Design review of a minibinder against Immunity protein 8

The target is Immunity protein 8 from Deinococcus hopiensis, and the sequence used here may be a single domain of it.

Target sequence: MSSGWSAGTERLPHPYNYGVTYQAEIQSWNIFGDWREPEEYEPADQQDFNLILQFEVGFLGEVGNEVFSIHVASLRFLQRSLLESRVVPLVQSIIVEQWDFSQIRRAIEDHLSNQQYENWEQLQRRTRLIGRSEFD

The site is a patch of strands and adjoining loops that mixes aromatic, polar and acidic side chains. The binder is a helical protein of 82 residues.

Starting binder: MTPTEVLIQQIKELLEHKGVDPEIISRLIDLLKKRPNFRKAFTVLSLLKKADLSDEEIERLMEGYRNSPTPEEFEIFVKKLQ

Predicted starting complex, target first:
């Protein structure tokens, strides 16, 4: 009988999670500063934009999540930035030819789903390769 | 503007778009500004994007916001509200 772990159970680390791995889950998406859904959002120029995409990541079937932010920039935006400044420092970013949320979502999901996680710190480290934590 | 202030403005604009009663919007926005918390605000925004809450449900959301001392407790409350 395994049902004791499925409802009302504390999610703190316990001896019972020894040897257990978790799958990442992205639970929501938000364009920072714009109320529109990412699926409905269209920048004025789909090939020349720069925005911040936020998402909640947690473990599938578990309580708890963390917000991460990713810069999403088009190649043309970066080209213009380089013309204005000889050097543009990059932060955690996804660089695309054009805005296509379905492709961007898939890339982020694939990055997180390419491994399983033993604990929260591993999920954080993996996600920090592409995004900035709300705690940073 | 801080990231939390940006989220609060997004919540305001989303609710205005949905046609929610301006008095209810004002009370929610005032609460979020009085007790700013990035993670709780993000939870509010995420919920409002997924669901069209009635006036009563928004009132319960505000009460849950006041009564949940941590973002984790608020998240649990919000999941029960859904």
């Amino acid at each position: 009988m395994s049902s004791g772990w499925s409802a009302g159970t504390e999610r703190l680390p316990h001896p019972y999670n020894y040897g257990v791995t978790y799958q990442a889950e992205i639970q929501s998406w938000n364009i920072f500063g714009d109320w529109r859904e990412p699926e409905e959002y269209e920048p004025a120029d789909q090939q020349d934009f720069n925005l911040i995409l936020q998402f909640e990541v947690g473990f599938l079937g578990e309580v708890g999540n963390e917000v991460f932010s990713i810069h999403v920039a088009s190649l043309r935006f970066l080209q213009r930035s380089l013309l204005e400044s000889r050097v543009v420092p990059l932060v955690q970013s996804i660089i695309v030819e054009q805005w296509d949320f379905s492709q961007i979502r898939r890339a982020i999901e694939d990055h997180l789903s390419n491994q399983q996680y033993e604990n929260w710190e591993q999920l954080q480290r993996r996600t920090r390769l592409i995004g900035r934590s709300e705690f940073d | 503007m801080t990231p939390t202030e940006v989220l609060i403005q997004q919540i305001k604009e989303l609710l205005e778009h949905k046609g929610v009663d301006p008095e209810i919007i004002s009370r929610l926005i005032d609460l979020l500004k009085k007790r700013p918390n990035f993670r709780k605000a993000f939870t509010v925004l995420s919920l409002l994007k997924k669901a069209d809450l009635s006036d009563e449900e928004i009132e319960r959301l505000m009460e849950g916001y006041r009564n949940s001392p941590t973002p984790e407790e608020f998240e649990i409350f919000v999941k029960k509200l859904q």

Nothing here has been measured: the structures and all effects on binding are a model's predictions.

In the starting design, binder helix 1 lies along the target loop from F32 to W35. Helix 3 crosses the strand residues N30, Q54, E56 and V67 of the target and reaches its loop residues E37, N65 and E134. Each variant is made from the current lead, initially the starting design, and compared with it.

The first variant is F42D, in helix 3, where the binder's phenylalanine rests against target N30, Q54, E56 and V67. The edit is computed to be strongly unfavorable and is dropped. The model cannot place this variant on the target with confidence, so there are no new contacts to read. Aspartate probably leaves the space of the ring unfilled while bringing a negative charge close to target E56.

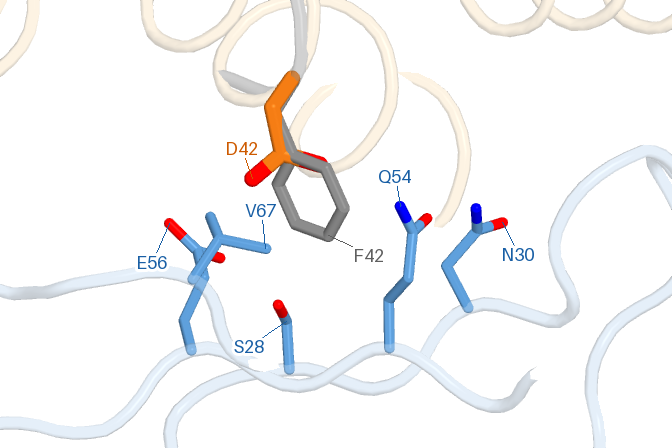
F42D is laid onto the earlier design's pose near target S28, N30, Q54, E56 and V67, with the old side chain gray, the new one orange and target residues blue. Each close-up shows one of several predicted models, with close polar atoms joined by dashes; some don't hold up in repeat predictions, and the text doesn't count them.

K49H changes a helix 3 lysine that hydrogen bonds to the backbone of target W29 and to N30, and lies against E37. This too is computed to be unfavorable by a wide margin, and the lysine stays. No reliable binding geometry emerges. Histidine is shorter and mostly neutral, so it likely cannot reach the same acceptors or complement the nearby acid.

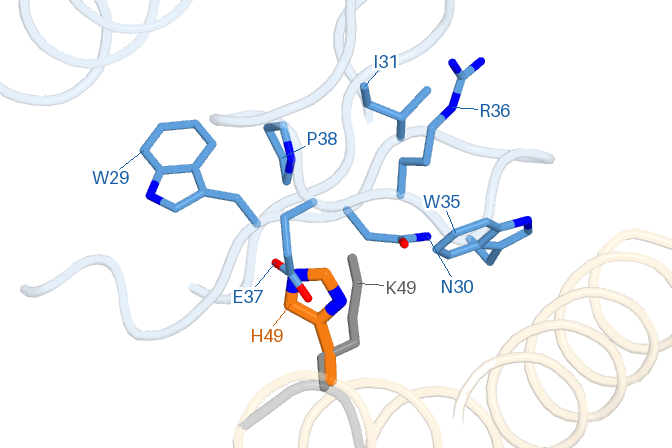
K49H is laid onto the earlier design's pose near target W29, N30 and E37.

In helix 1, L7F replaces a leucine that only grazes target N30 and Q54. The computed effect is neutral, and the edit is not kept. The phenylalanine does settle against target F32 and Q54, but the added contact brings no evident gain.

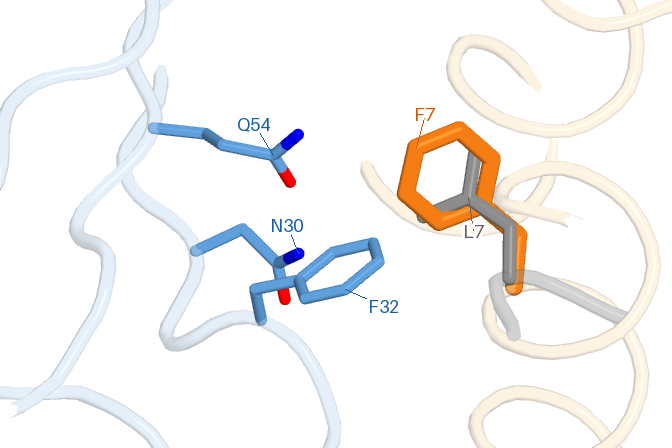
L7F is shown with target N30, F32 and Q54.

E75Q alters a glutamate in binder helix 5 that sits close to another negative charge, target E56. The change is computed to be favorable, and this variant becomes the current lead. The glutamine hydrogen bonds to target N65. Since the amide keeps roughly the shape of the acid without its charge, relief of repulsion is the likely benefit, perhaps helped by the new bond.

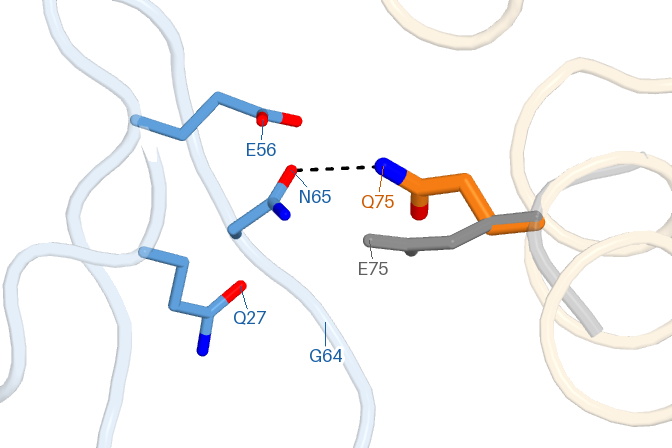
E75Q is shown with target Q27, E56 and N65.

Back in helix 3, S46Q lengthens a serine that makes only marginal contact with target S28 and E56. It is computed to be favorable and joins E75Q in the current lead. The glutamine lies against target S28 and hydrogen bonds both to it and to the backbone of W29, although binder K50 loses its bond to the backbone of target Q27. The longer side chain appears to span a gap to the strand that serine could not.

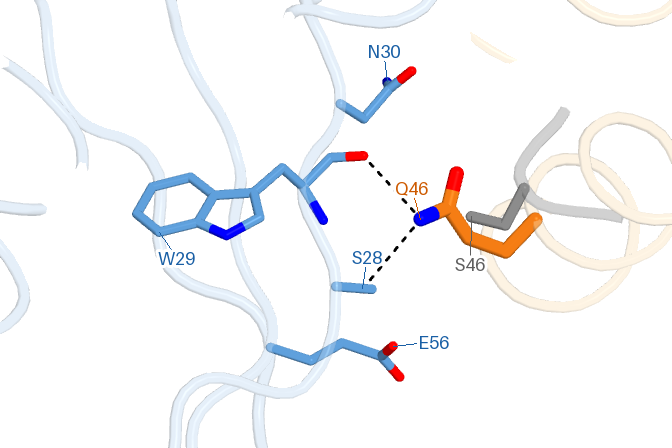
S46Q is shown with target S28, W29, N30 and E56.

R39L replaces a helix 3 arginine that forms salt bridges with target E56 and E134, hydrogen bonds to N65 and leans on V67. The result is computed to be unfavorable, so the arginine remains. Leucine scarcely reaches target E56, N65 or V67, and binder P3 loses contact with target F32. A short, branched side chain seems to give up the polar interactions without supplying useful packing in return.

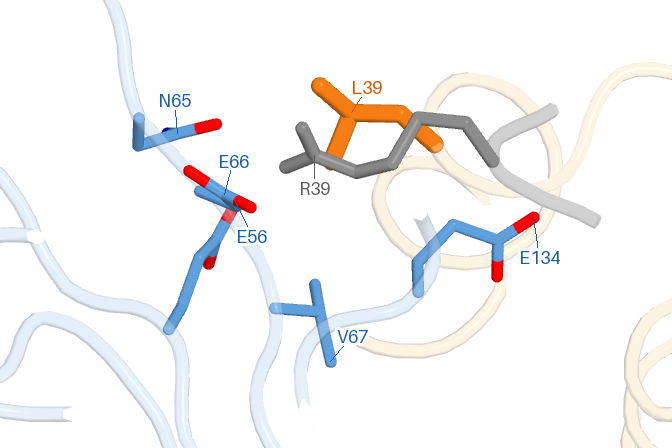
R39L is shown with target E56, N65, V67 and E134.

Next door, F38L shrinks a binder ring that contacts target V67 and E134. The smaller residue is computed to be unfavorable and is not adopted. Leucine touches the same residues, but its neighbors rearrange. Binder R39 loses its salt bridge with target E56 and its contact with V67, and binder Q46 loses its bond to target S28. In exchange, R39 gains packing against target E134, and binder Q75 bonds to target E56. The ring may therefore help hold helix 3 in position.

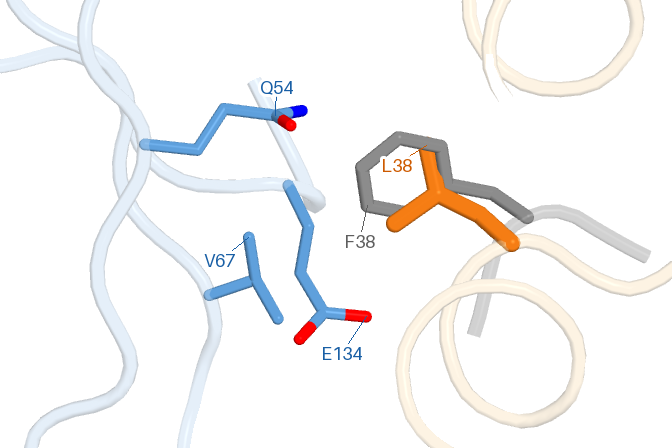
F38L is shown with target Q54, V67 and E134.

K34E reverses the charge of a helix 2 lysine that has no consistent contact with the target. It is computed to make essentially no difference and is left out. The glutamate also stays clear of the target, probably too far away for its charge to matter.

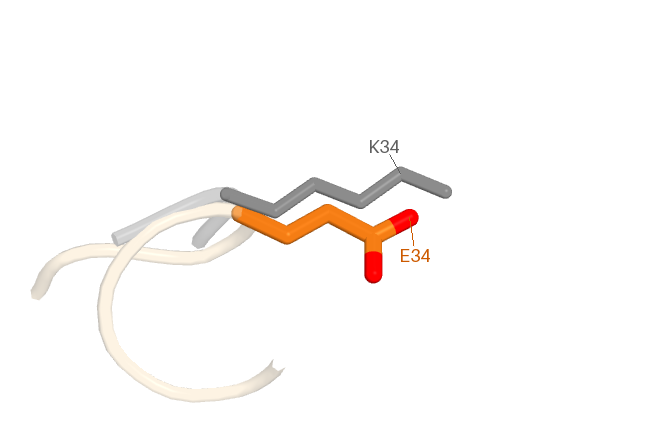
K34E is shown with no target residue close enough to be drawn.

H17W enlarges a helix 1 histidine that sits against target W35. The computed outcome is about level with the current lead, which stands. The new tryptophan meets the same target ring, and binder K49 gains a salt bridge with target E37. Histidine may already supply as much contact as is useful here.

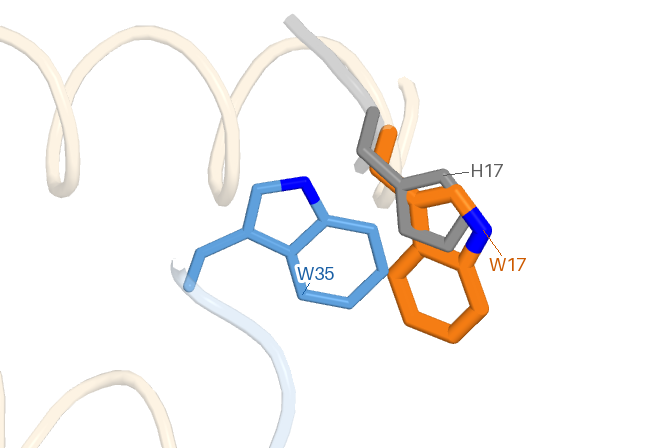
H17W is shown with target W35.

L45M changes a helix 3 leucine that just brushes target N30. This edit is computed to be neutral as well and is not carried forward. Methionine reaches target W35, as binder Q10 now does, and binder K49 again pairs with target E37. The position seems to accept a flexible nonpolar chain, though the extra contacts yield no predicted advantage.

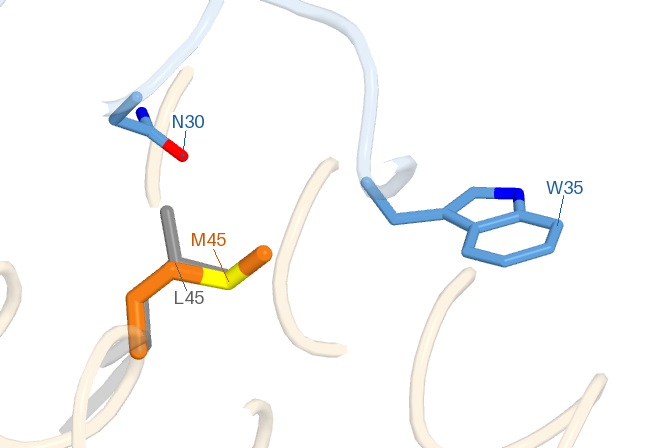
L45M is shown with target N30 and W35.

F42W/K49R makes two edits in helix 3. The phenylalanine contacts target N30, Q54, E56 and V67, while the lysine bonds to the backbone of target W29 and to N30 and lies beside E37. Together the edits are computed to be favorable, and both enter the current lead. Binder W42 keeps the old ring's contacts, extends to target S28 and W29, and hydrogen bonds to S28 and E56. Binder R49 keeps the lysine's contacts and adds bonds to the backbone of target D34, W35 and R36. Elsewhere, binder P3 leaves target F32, and binder Q46 and Q75 lose their bonds to target S28 and N65, respectively.

An indole offers more surface plus a hydrogen bond donor, and arginine can donate to several backbone carbonyls at once. Either could explain the gain, but neither edit is tried alone, so the credit belongs to the pair.

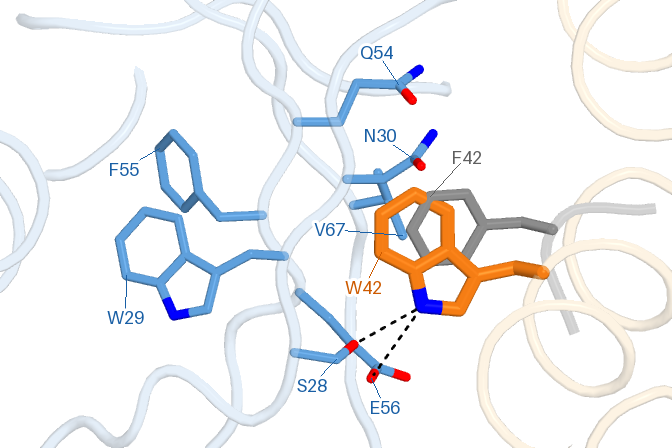
The F42W edit of F42W/K49R is shown with target S28, W29, N30, Q54, E56 and V67.

T70D puts an acid in a binder loop, where the threonine makes no lasting contact with the target. No real change is computed, and the current lead is retained. Aspartate finds no steady partner either. Binder Q75 regains its bond to target N65, which suggests that this bond counts for little by itself.

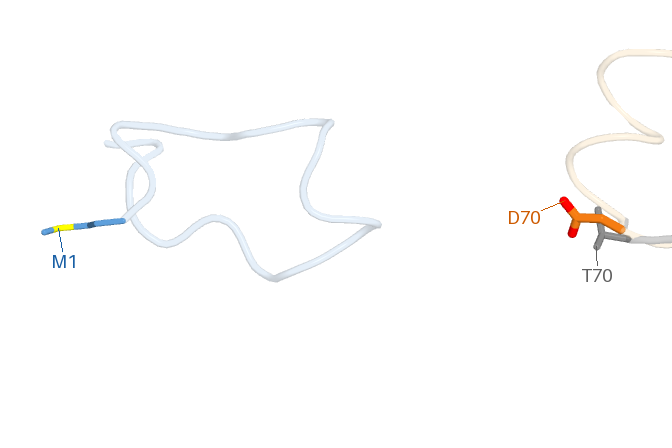
T70D is shown with target M1.

R39M returns to the binder arginine, which now bridges to target E56 and E134, bonds to N65, and lies against V67 and E134. The swap is computed to be roughly neutral and is not taken up. Methionine keeps only the contact with target V67, so the salt bridges appear dispensable in this lead. Its long, unbranched chain may preserve packing that leucine could not, although leucine was tried before F42W/K49R and the different background could also matter.

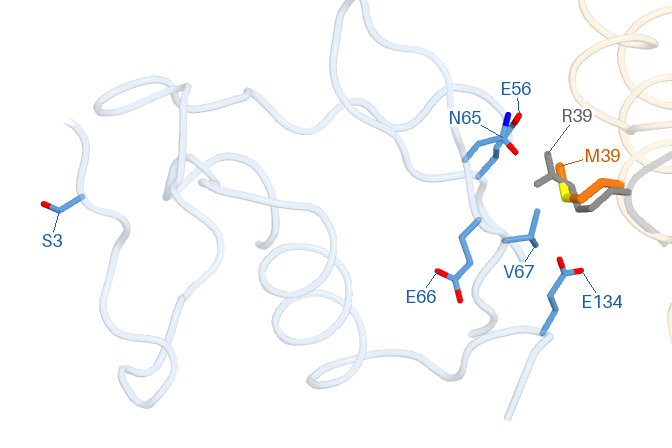
R39M is shown with target E56, N65, V67 and E134.

L14W places a large ring in helix 1, where the leucine touches target W35. The variant is computed to be on a par with the current lead, and the leucine stays. Tryptophan contacts both W35 and E37 of the target, but binder R49 loses its bonds to the backbone of target W29 and D34. The gain and the loss may cancel.

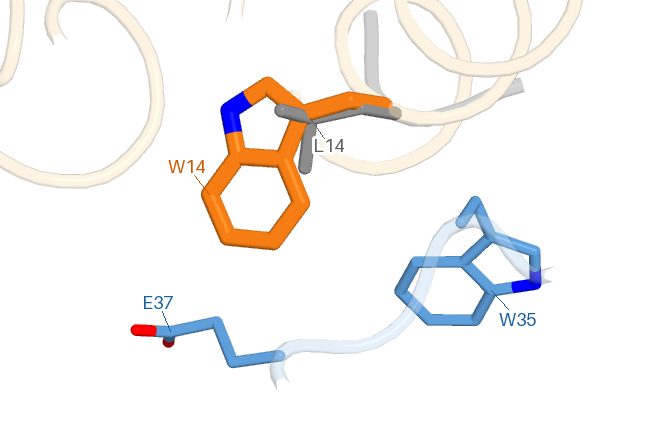
L14W is shown with target W35 and E37.

L45H revisits the helix 3 leucine at the fringe of target N30. It is computed to be strongly unfavorable and is discarded. Histidine does hydrogen bond to target N30, but binder W42 loses contact with target S28 and W29, and binder R49 loses its bond to the backbone of target D34. Given that methionine was tolerated in an earlier lead, a rigid polar ring here probably disturbs these neighbors by more than its new bond is worth.

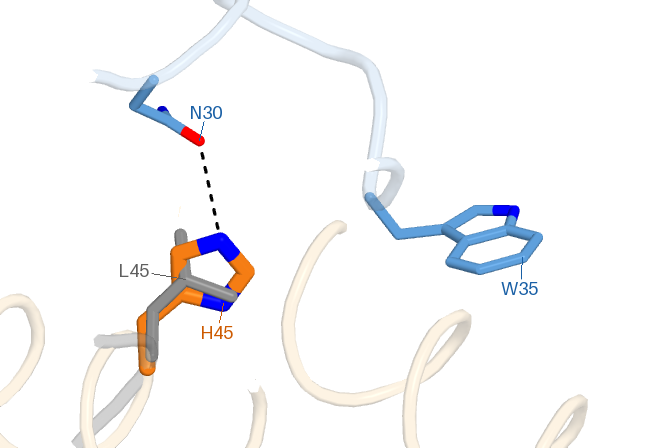
L45H is shown with target N30 and W35.

Q75E restores the original acid in helix 5, where the glutamine now has only glancing contact with target E56 and N65. The reversal is computed to be heavily unfavorable, so Q75 is kept. The model finds no dependable placement for this variant. Renewed repulsion from target E56 is the likely cause, which suggests that glutamine helps mainly by being uncharged. The contacts do not explain why the penalty is so large when the starting design could be placed with the same glutamate.

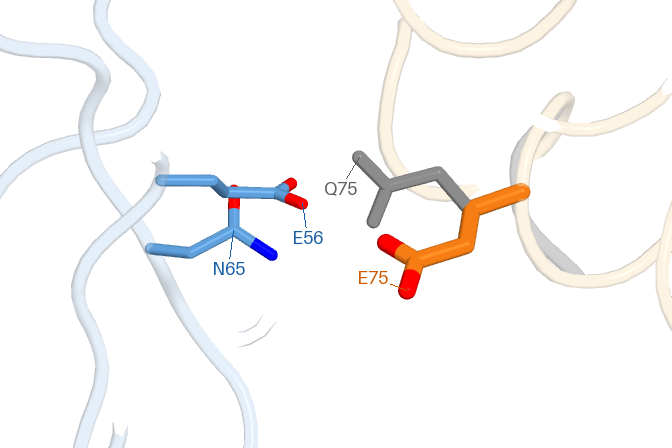
Q75E is laid onto the earlier design's pose near target E56 and N65.

The best design overall carries F42W/S46Q/K49R/E75Q. It is computed to be far more favorable than the start, and its interface is predicted with confidence.

Final binder: MTPTEVLIQQIKELLEHKGVDPEIISRLIDLLKKRPNFRKAWTVLQLLRKADLSDEEIERLMEGYRNSPTPEEFQIFVKKLQ

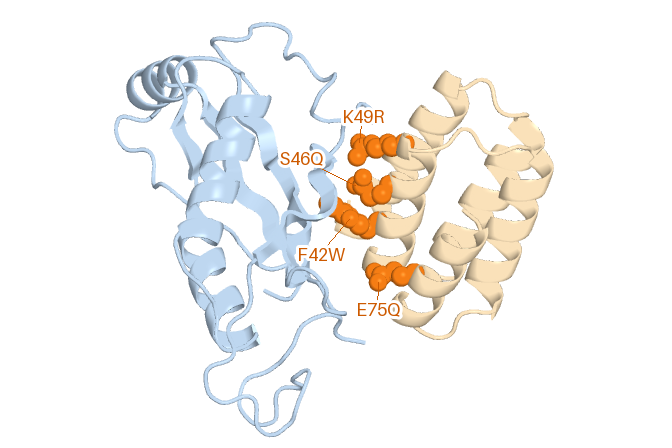
The final complex is shown with the target pale blue, the binder pale orange and the side chains that differ from the start as orange spheres.

The predictions favor a binder whose helix 3 carries the interface. They call for a large aromatic at position 42 over target N30, Q54, E56 and V67, and a long, positively charged donor at 49 facing the backbone of target W29 and the D34 to R36 loop. Tryptophan with arginine is the best pairing tried. Glutamine is preferred to serine at binder position 46, where it reaches target S28 and W29, and phenylalanine to leucine at 38, beside target V67 and E134. Binder position 39 appears to suit a long side chain, either arginine or methionine, while 45 accepts nonpolar leucine or methionine.

In helix 1, binder Q10 bonds to target N30 and the backbone of I31, G33 and D34, V6 contacts target F32, and E13, L14 and H17 surround target W35. Q10, V6 and E13 remain untested, and larger aromatics at binder positions 7, 14 and 17 bring no predicted gain. Acids are tolerated at binder positions 34 and 70, away from the interface. The predictions argue against an acid near target E56, whether at binder position 42 or 75, against histidine at 45 or 49, and against leucine at 38 or 39.